Variants of an antibody Fv against a DUF1120 domain-containing protein

The target is a DUF1120 domain-containing protein from Pseudomonadota. Its site consists mainly of strands and neighbouring loops, which present a mixture of hydrophobic, basic and acidic side chains.

Target sequence: MKKVLALTLLSCAALSAGTANAQSAEIRVTGKIVPDACQASFSNGGNVDYNVISSDKLKNDLVTKLEPRRLSLSVTCNAASKVSLKMTDNRSGTAAGGAGDGYDFGLGGKNTGSYTLELASATSDGDAATVLTDTSGDGTWTNDLTGFKADGSFRKSFATGAATTPGAYATVTSDIVVSPVINKLSELDIGQGIDLDGSATLELAYL

Starting Fv: VH: QVQLVQSGAEVKKPGASVKVSCKAFGYTFTDYGIHWVRQAPGQGLEWVGWIKTDDGETNYAQKFQGRVTMTRDTSISTAYMELSRLRSDDTAVYYCARDVENVDIFDIWGQGTMVTVSS VL: DIQMTQSPSSVSASVGDRVTIACRASESISIFLNWYQQRPGKAPQLLIYAKYQLMSGVPSRFSGSGSGTDFTLTINSLQPEDFATYYCQQVQKGIATFGGGTKLEIK

Backbone model:
């Protein structure tokens, strides 16, 4: 009985099969495979500007400290990643008035001054983080150094909790503390003014 | 010729106050800060506080909050430190020292003022 | 506040010796450590500022080193006038903190 009704409907459905009742449905399987990637960014585009410094604020026979400034560093990854950071001085050979122990970044010019860069107030995935330093590149990490070497020889990484080796994180934040000094006026030629022209490059690498 | 000259030694009883003066010579008084540092007999140096000589802004070590007052008189190039409610452990030599702004050093020190608090 | 820890508290040495004195800050002070010398009965006298810079008239046998939190004063070839108490100091935003002092005594 049902088969005879189906045959009758099929005979009448020749008009319907072409237009109204021809149905199809599609299953689509889509996606994109992408590599793991992290990006680093600085607040204020990485700019620290002391504007105009009057020579009246400087000393003839003493090195003058400028007020330390802070930048915010953010490292954001598309998946939790172990990262390392290093800094390289783009004004190598111009550092003056500092300790001469490898922490001094140059302010450009002949002998204008120098500055140091340190990590502070680090977080990883929202938790307080410890700054780790590998001083020799051999994967041995210490937790008692926050400063960058100007030649890029120190690698920085991060750990949370009681961990003593780098962890994998989707988001790392830190302050970068910029601490400049200006050389003695007696050693400077300020007749035309002197530009502060420090520049350093942050390199991010995967561990 | 740059120097700081302090007032003479003081002997006080517990509960009293003392006011020590520090007069500057040979430089523009309002261009430099003045710090106060004390040293109990046989002990180390202890920072008490400072005053900006140009506007009179002060900052005191937490230990001395509520007991110390620092002032200055720019017309006579003199800074003052007053310590109240004296105790026997306030017995010390009190030094004034000049702060070099933007170098953050104490480059000139007064000769010190002995304050003895005895019951 | 930044705490300054100085060691040793005393040291005995002979004329001609090399002596080192350590100072540790509770948080980084970059290079901004000062060293003072105090002879008995005298006010302190600044020797070294910004870790490394000798004040005028200070002999070259005095030197400073370190960075961040750990600093050292070195005296090469001690002289009789060097027997005194030494203090490290930091100053930040007008607030000063001294180390506990190191008394250098003749052996």
């Amino acid at each position: 009985m049902k088969k005879v009704l189906a045959l009758t409907l099929l005979s009448c459905a020749a008009l319907s099969a072409g237009t109204a009742n021809a149905q199809s449905a599609e299953i689509r399987v889509t996606g994109k495979i992408v590599p793991d990637a992290c990006q680093a960014s600085f607040s204020n585009g990485g700019n620290v500007d002391y504007n105009v410094i009057s020579s009246d604020k400087l000393k003839n026979d003493l090195v003058t400290k400028l007020e330390p400034r802070r930048l915010s560093l953010s490292v954001t990854c598309n998946a939790a990643s172990k990262v390392s950071l290093k800094m390289t001085d783009n004004r190598s050979g111009t550092a003056a008035g500092g300790a001469g122990d490898g922490y001094d970044f140059g302010l450009g010019g002949k002998n204008t001054g120098s500055y140091t860069l340190e990590l502070a107030s680090a977080t990883s995935d929202g938790d307080a983080a410890t700054v780790l330093t590998d001083t020799s590149g051999d994967g041995t990490w210490t937790n008692d150094l926050t400063g960058f070497k100007a030649d890029g020889s120190f690698r920085k990484s991060f750990a949370t909790g009681a961990a003593t080796t780098p962890g994998a994180y989707a988001t790392v934040t830190s302050d970068i503390v910029v601490s400049p000094v200006i050389n003695k006026l007696s050693e400077l030629d300020i007749g035309q003014g002197i530009d502060l022209d420090g520049s350093a490059t942050l390199e991010l690498a995967y561990l | 010729q740059v120097q700081l000259v302090q007032s003479g030694a003081e002997v006080k009883k517990p509960g009293a106050s003392v006011k020590v003066s520090c007069k500057a010579f040979g430089y523009t008084f309002t261009d430099y800060g003045i710090h106060w540092v004390r040293q109990a007999p046989g002990q180390g140096l202890e920072w008490v506080g400072w005053i900006k000589t140009d506007d009179g802004e002060t900052n005191y070590a937490q230990k001395f909050q509520g007991r110390v007052t620092m002032t200055r008189d720019t017309s006579i190039s003199t800074a003052y430190m007053e310590l109240s409610r004296l105790r026997s452990d306030d017995t010390a030599v009190y030094y004034c020292a000049r702060d070099v702004e933007n170098v953050d050093i104490f480059d000139i020190w007064g000769q010190g003022t002995m304050v003895t608090v005895s019951s | 506040d930044i705490q300054m820890t100085q060691s040793p508290s005393s040291v005995s040495a002979s004329v001609g010796d090399r002596v080192t004195i350590a100072c540790r800050a509770s948080e980084s002070i970059s290079i901004f450590l000062n060293w003072y010398q105090q002879r008995p009965g005298k006010a302190p006298q600044l020797l070294i500022y910004a870790k490394y810079q000798l004040m005028s008239g200070v002999p070259s046998r005095f030197s400073g080193s370190g960075s961040g939190t750990d600093f050292t004063l070195t005296i090469n070839s001690l002289q009789p006038e060097d027997f005194a108490t030494y203090y490290c100091q930091q100053v930040q935003k007008g607030i000063a903190t001294f180390g506990g002092g190191t008394k250098l005594e003749i052996k």

All structures, and all verdicts on whether a swap helps, harms or leaves binding alone, come from computation rather than measurement. Numbering is sequential along each chain and follows no antibody scheme. Binder residues are marked HC (heavy chain) or LC (light chain), and unmarked residues belong to the target.

In the starting model, CDR-H3 lies against target K59, L62 and K65, while LC Y49 and part of CDR-L2 cover L62 and V63. CDR-L2 also reaches target A99 and D101, and CDR-L1 faces the strands bearing T116, E118 and V181. Each step modifies the best design so far, initially this Fv.

Step 1 makes the swaps HC E101→D/V103→I, and predicted binding is reduced. Beforehand, HC E101 only grazes target K59, while HC V103 rests against K59 and L62. The variant cannot be placed reliably on the target, so its contacts are unknown, and the loss cannot be assigned to either the shorter acid or the larger hydrophobic residue in CDR-H3.

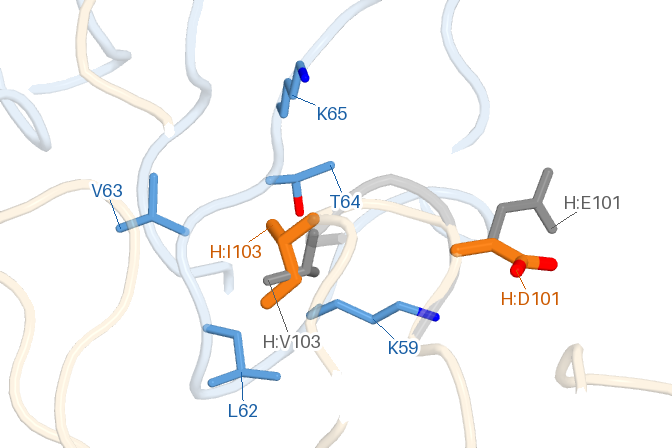
HC E101→D/V103→I laid onto the earlier design's pose near target K59, L62 and K65, with old side chains gray, new ones orange and target residues blue. Only one of the repeated predictions is pictured each time, with dashes for its possible hydrogen bonds; only those that persist from model to model count as bonds in the text.

Step 2, LC F32→Y, comes out behind in the prediction. The CDR-L1 phenylalanine lies against target K65 and V181. Tyrosine adds only a hydroxyl, which may be hard to accommodate between a valine and the aliphatic stem of a lysine, although there is no dependable model of the new complex to confirm this.

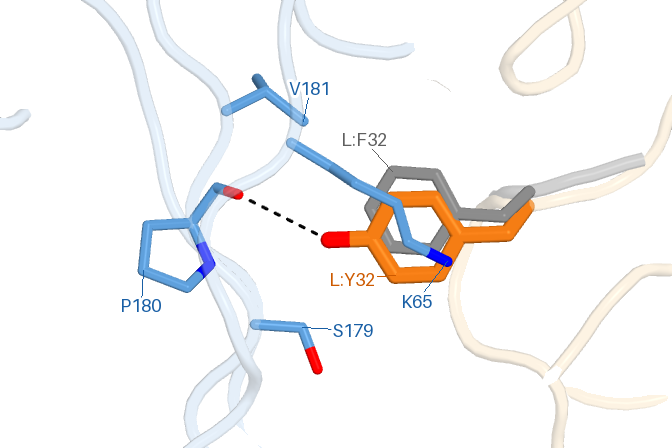
LC F32→Y beside target K65, P180 and V181.

With LC I31→W in step 3, predicted affinity falls. The isoleucine, also in CDR-L1, makes only glancing contact with target G98, A99 and V181. Tryptophan yields no trustworthy binding geometry, perhaps because the indole is too large for the available space.

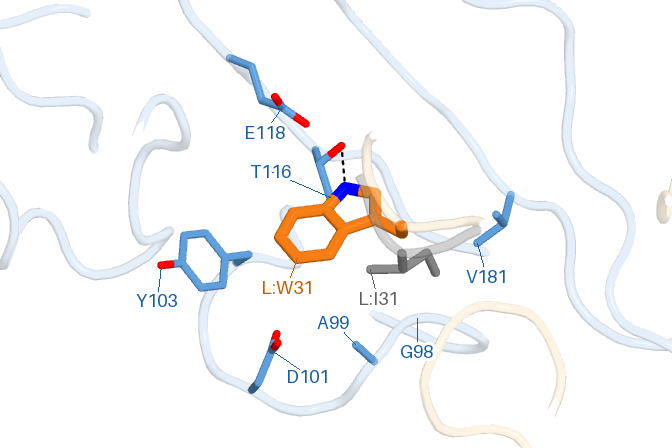
LC I31→W among target G98, A99, T116 and V181.

Step 4 introduces LC F32→K, and computed binding goes down. The swap removes the ring that meets target K65 and V181, and the variant's position is uncertain. Lost hydrophobic contact and repulsion from K65 are both plausible causes. Taken with step 2, this suggests a preference for a wholly nonpolar ring.

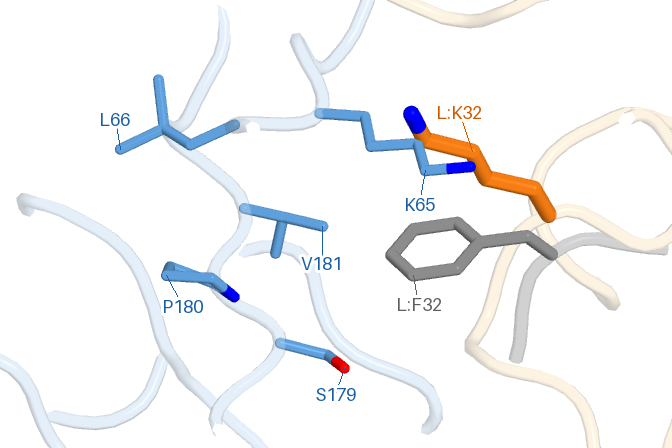
LC F32→K laid onto the earlier design's pose, with target K65, L66 and V181.

In step 5, LC I31→Q, predicted binding is improved. Where isoleucine only brushed the surface, glutamine lies against target T116 and hydrogen-bonds to the backbone of S179. Neighbouring LC S30 also gains a hydrogen bond to S179. A slender side chain with an amide tip seems well suited to a strand whose backbone has a polar group available. This variant becomes the best design so far.

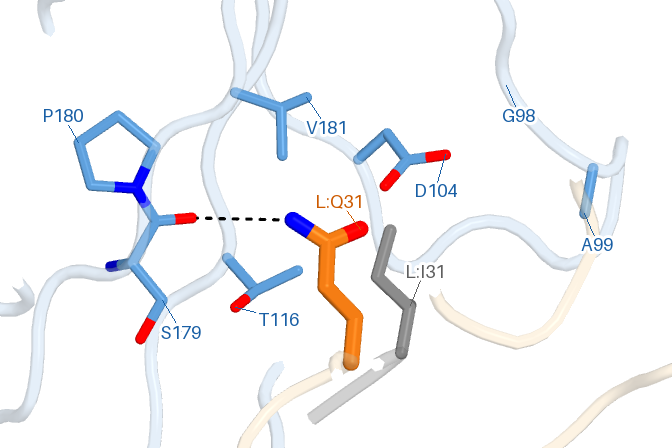
LC I31→Q with target T116, S179 and V181.

Step 6 adds LC K51→R/K93→N, and predicted binding is much stronger. In CDR-L2, lysine forms a salt bridge with target D101, whereas arginine pairs with both D101 and D104 of the target, as its broad guanidinium group allows. In CDR-L3, LC K93 had marginal contact with target E67, and the asparagine has no persistent partner. Elsewhere, the HC E101 backbone gains a hydrogen bond to target K59, LC S65 gains one to target D101, and LC D70 settles against D144. The bond from LC S30 to T116 and the contact of LC Y52 with G98 are lost. Arginine offers the more visible explanation, but this step does not separate the swaps. Both are carried forward.

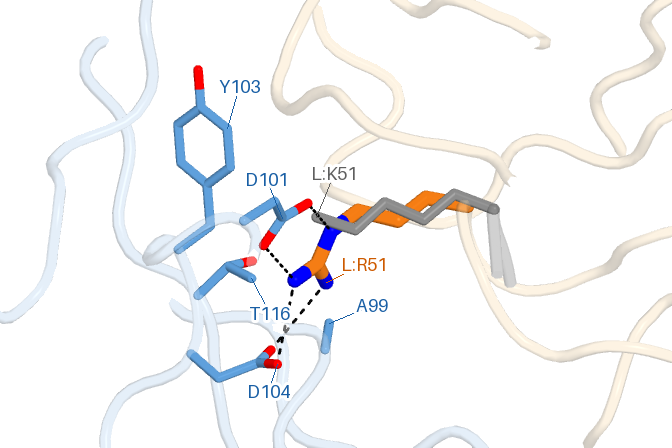
LC K51→R with target D101, Y103 and D104.

Step 7 tests LC S30→P, and predicted affinity falls. Serine's hydrogen bond to target S179 gives way to proline contacts with P68, V177 and S179. The added packing apparently does not make up for the cost, which may arise because proline cannot donate a hydrogen bond and restricts the shape of CDR-L1. The swap is not kept.

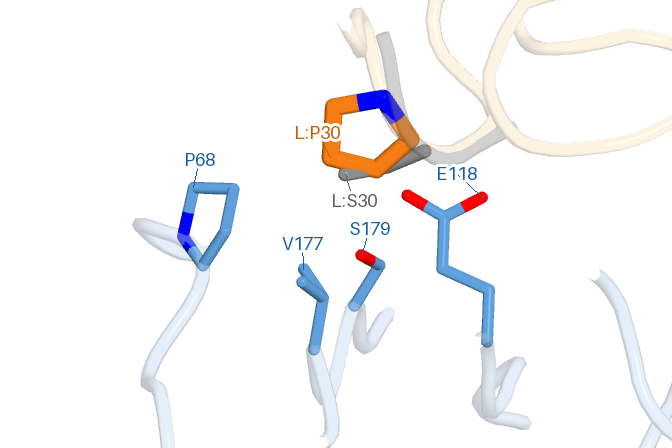
LC S30→P near target P68, V177 and S179.

Step 8, HC N102→Y/LC R51→N, comes out far behind in the prediction. The CDR-H3 tyrosine keeps the main-chain hydrogen bond with target K65, but merely leans on K57, whose backbone the asparagine had bonded. LC N51 loses the salt bridges to target D101 and D104 and finds no lasting replacement. LC Q31 also disengages from T116 and S179, and HC E101 loses its bond to K59, although LC S30 regains T116 and LC Y52 regains G98. The missing charge is a likely contributor, but either swap could be costly.

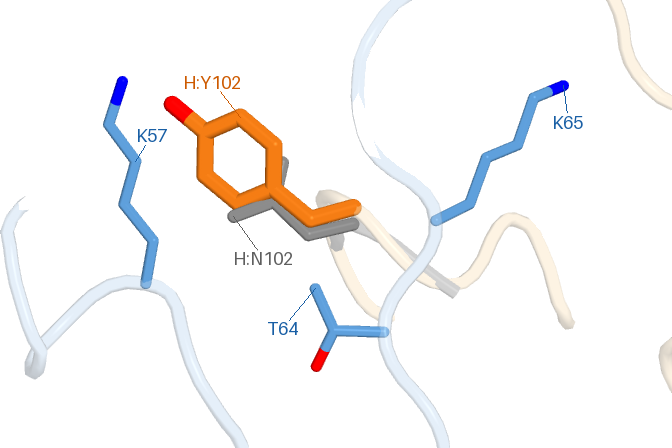
HC N102→Y beside target K57, T64 and K65.

After LC Q31→S in step 9, predicted binding is much weaker. Glutamine had contacted target T116 and bonded to the S179 backbone, while the serine variant has no well-defined placement. Serine is polar too, but is probably too short to span the same distance.

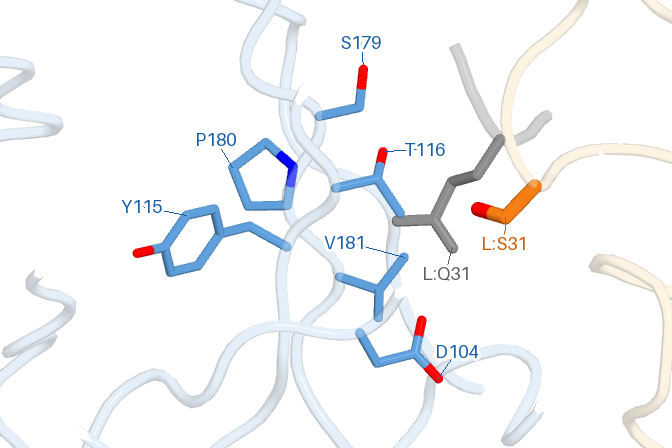
LC Q31→S near target T116, S179 and P180.

Step 10 combines HC V100→L/LC Q53→F, and computed binding goes down sharply. HC V100 in CDR-H3 sits against target K59 and L62, and LC Q53 in CDR-L2 against V63. Larger hydrophobic residues might crowd this already covered patch, but the complex is too uncertain to show that, and neither swap is tested alone.

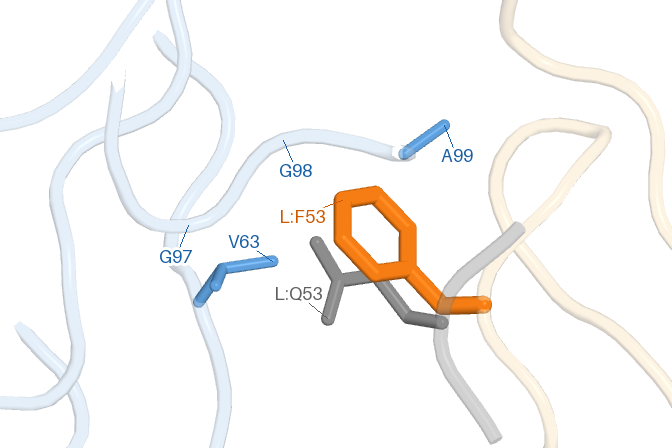
LC Q53→F with target V63, G97, G98 and A99.

In step 11 the framework swap LC Y49→W greatly reduces predicted binding. Tyrosine covers target L62 and V63 and hydrogen-bonds to the V63 backbone. No reliable arrangement emerges for tryptophan, which is wider, lacks the hydroxyl and presumably cannot fill both roles.

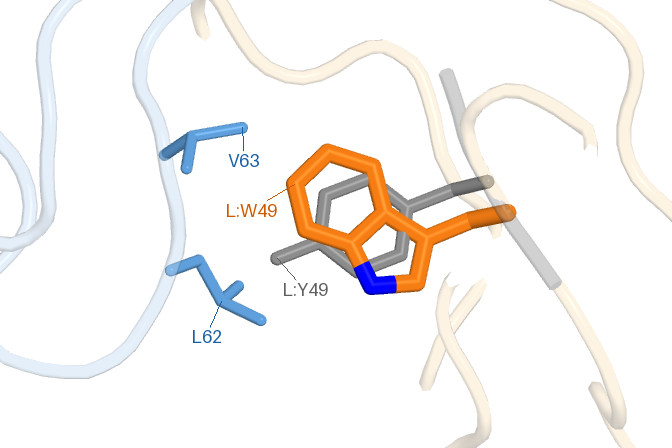
LC Y49→W beside target L62 and V63.

Step 12 makes LC R51→Q, and predicted affinity falls steeply. The salt bridges to target D101 and D104 disappear, leaving glutamine without a stable contact. New hydrogen bonds run from LC Y52 to target D101 and from LC Q53 to the G97 backbone, but HC E101 loses its bond to K59, LC S30 its bond to S179, and LC Q31 its contact with T116. This single swap shows that the arginine matters in the model, most likely because a neutral amide cannot complement the acidic loop.

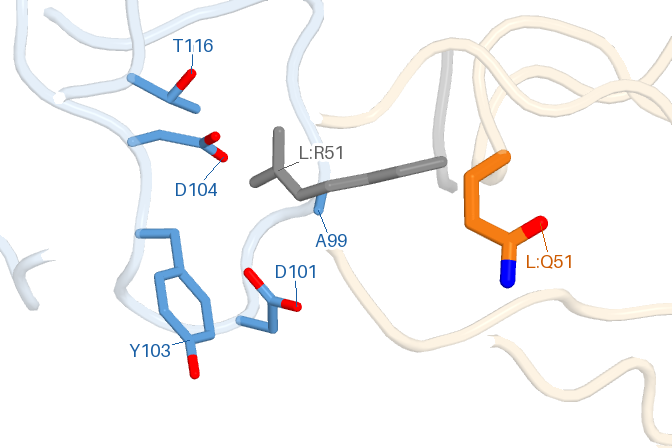
LC R51→Q near target A99, D101 and D104.

Step 13, LC S30→G, comes out ahead in the prediction. The serine's hydrogen bond to target S179 is replaced by one from the glycine backbone to E118. HC D104 loses its close packing with target K65 but keeps the salt bridge. Glycine may let CDR-L1 turn its main chain toward E118, a reading that also fits the result with rigid proline. This is now the best design so far.

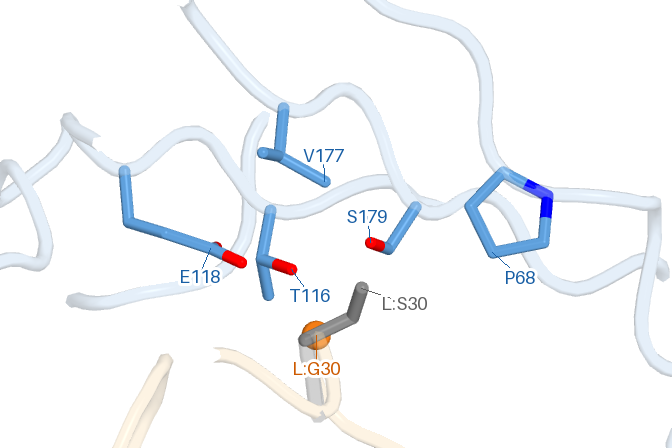
LC S30→G with target T116, E118 and S179.

With HC E101→W/LC Q31→S in step 14, predicted binding is greatly reduced. The tryptophan only skims target K59, and the backbone hydrogen bond there is gone. Serine makes faint contact with T116, S179 and V181 in place of glutamine's packing and hydrogen bond, while HC D104 again lies closely against K65. Since the serine swap was very damaging alone in step 9, it may account for much of this loss, and the tryptophan's share is unknown.

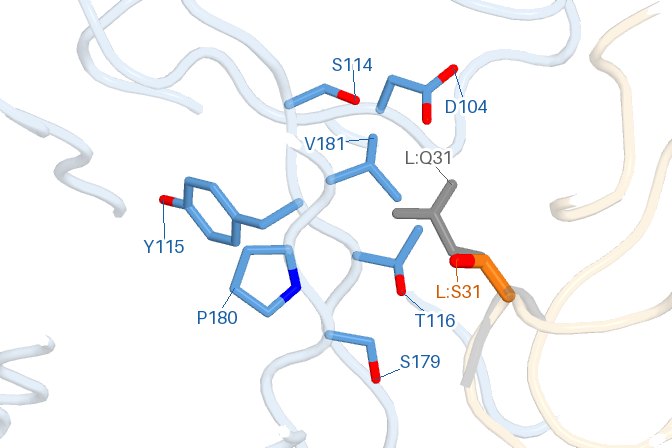
LC Q31→S among target T116, S179 and V181.

Step 15 introduces LC Q31→Y, and predicted binding is far weaker. The glutamine that engages target T116 and the S179 backbone is removed, and the variant cannot be positioned with confidence. Tyrosine can form hydrogen bonds, but its rigid ring probably fits poorly here, as tryptophan's seems to.

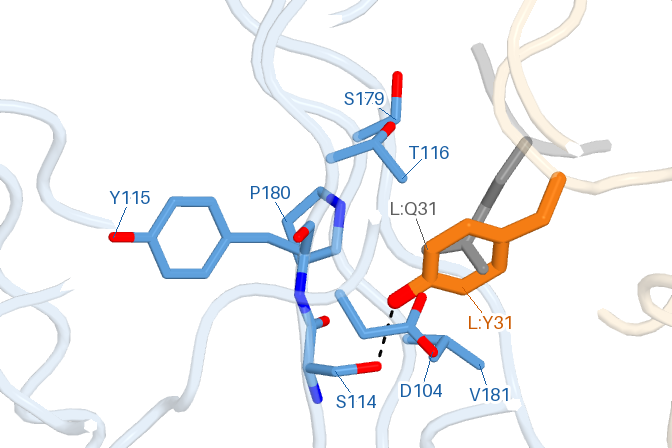
LC Q31→Y near target Y115, T116 and S179.

The best design overall is that of step 13. It carries LC S30→G/I31→Q/K51→R/K93→N with an unchanged heavy chain, ranks far ahead of the starting Fv in predicted binding, and has a confidently modelled interface.

Final Fv: VH: QVQLVQSGAEVKKPGASVKVSCKAFGYTFTDYGIHWVRQAPGQGLEWVGWIKTDDGETNYAQKFQGRVTMTRDTSISTAYMELSRLRSDDTAVYYCARDVENVDIFDIWGQGTMVTVSS VL: DIQMTQSPSSVSASVGDRVTIACRASESIGQFLNWYQQRPGKAPQLLIYARYQLMSGVPSRFSGSGSGTDFTLTINSLQPEDFATYYCQQVQNGIATFGGGTKLEIK

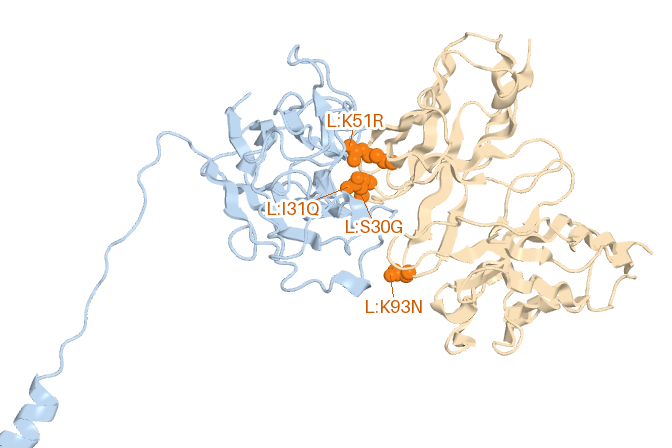
The whole final complex, with the target pale blue, the binder pale orange and the side chains that differ from the start as orange spheres.

Against this target, the predictions favor arginine at LC 51 to pair with target D101 and D104, supported by hydrogen bonds from LC Y52, LC S65 and LC G66. Along the strands they favor glutamine at LC 31, long enough to reach the S179 backbone, glycine at LC 30 with its main chain bonded to E118, and phenylalanine at LC 32 against K65, P68, S179 and V181. Around target L62 and V63 they favor keeping LC Y49, which supplies both a ring and a hydrogen bond. CDR-H3 completes the modelled interface with aliphatic HC V100, HC V103 and HC I105 over K59 and L62, hydrogen bonds from HC E101 and HC N102, and a salt bridge from HC D104 to K65. Any contribution from LC N93 is unresolved.

The predictions disfavor neutral amides at LC 51, short or aromatic residues at LC 31, proline at LC 30, a hydroxyl or positive charge at LC 32, and tryptophan at LC 49. Added bulk in CDR-H3 or at LC 53 also looks unpromising, though that evidence comes only from combined swaps.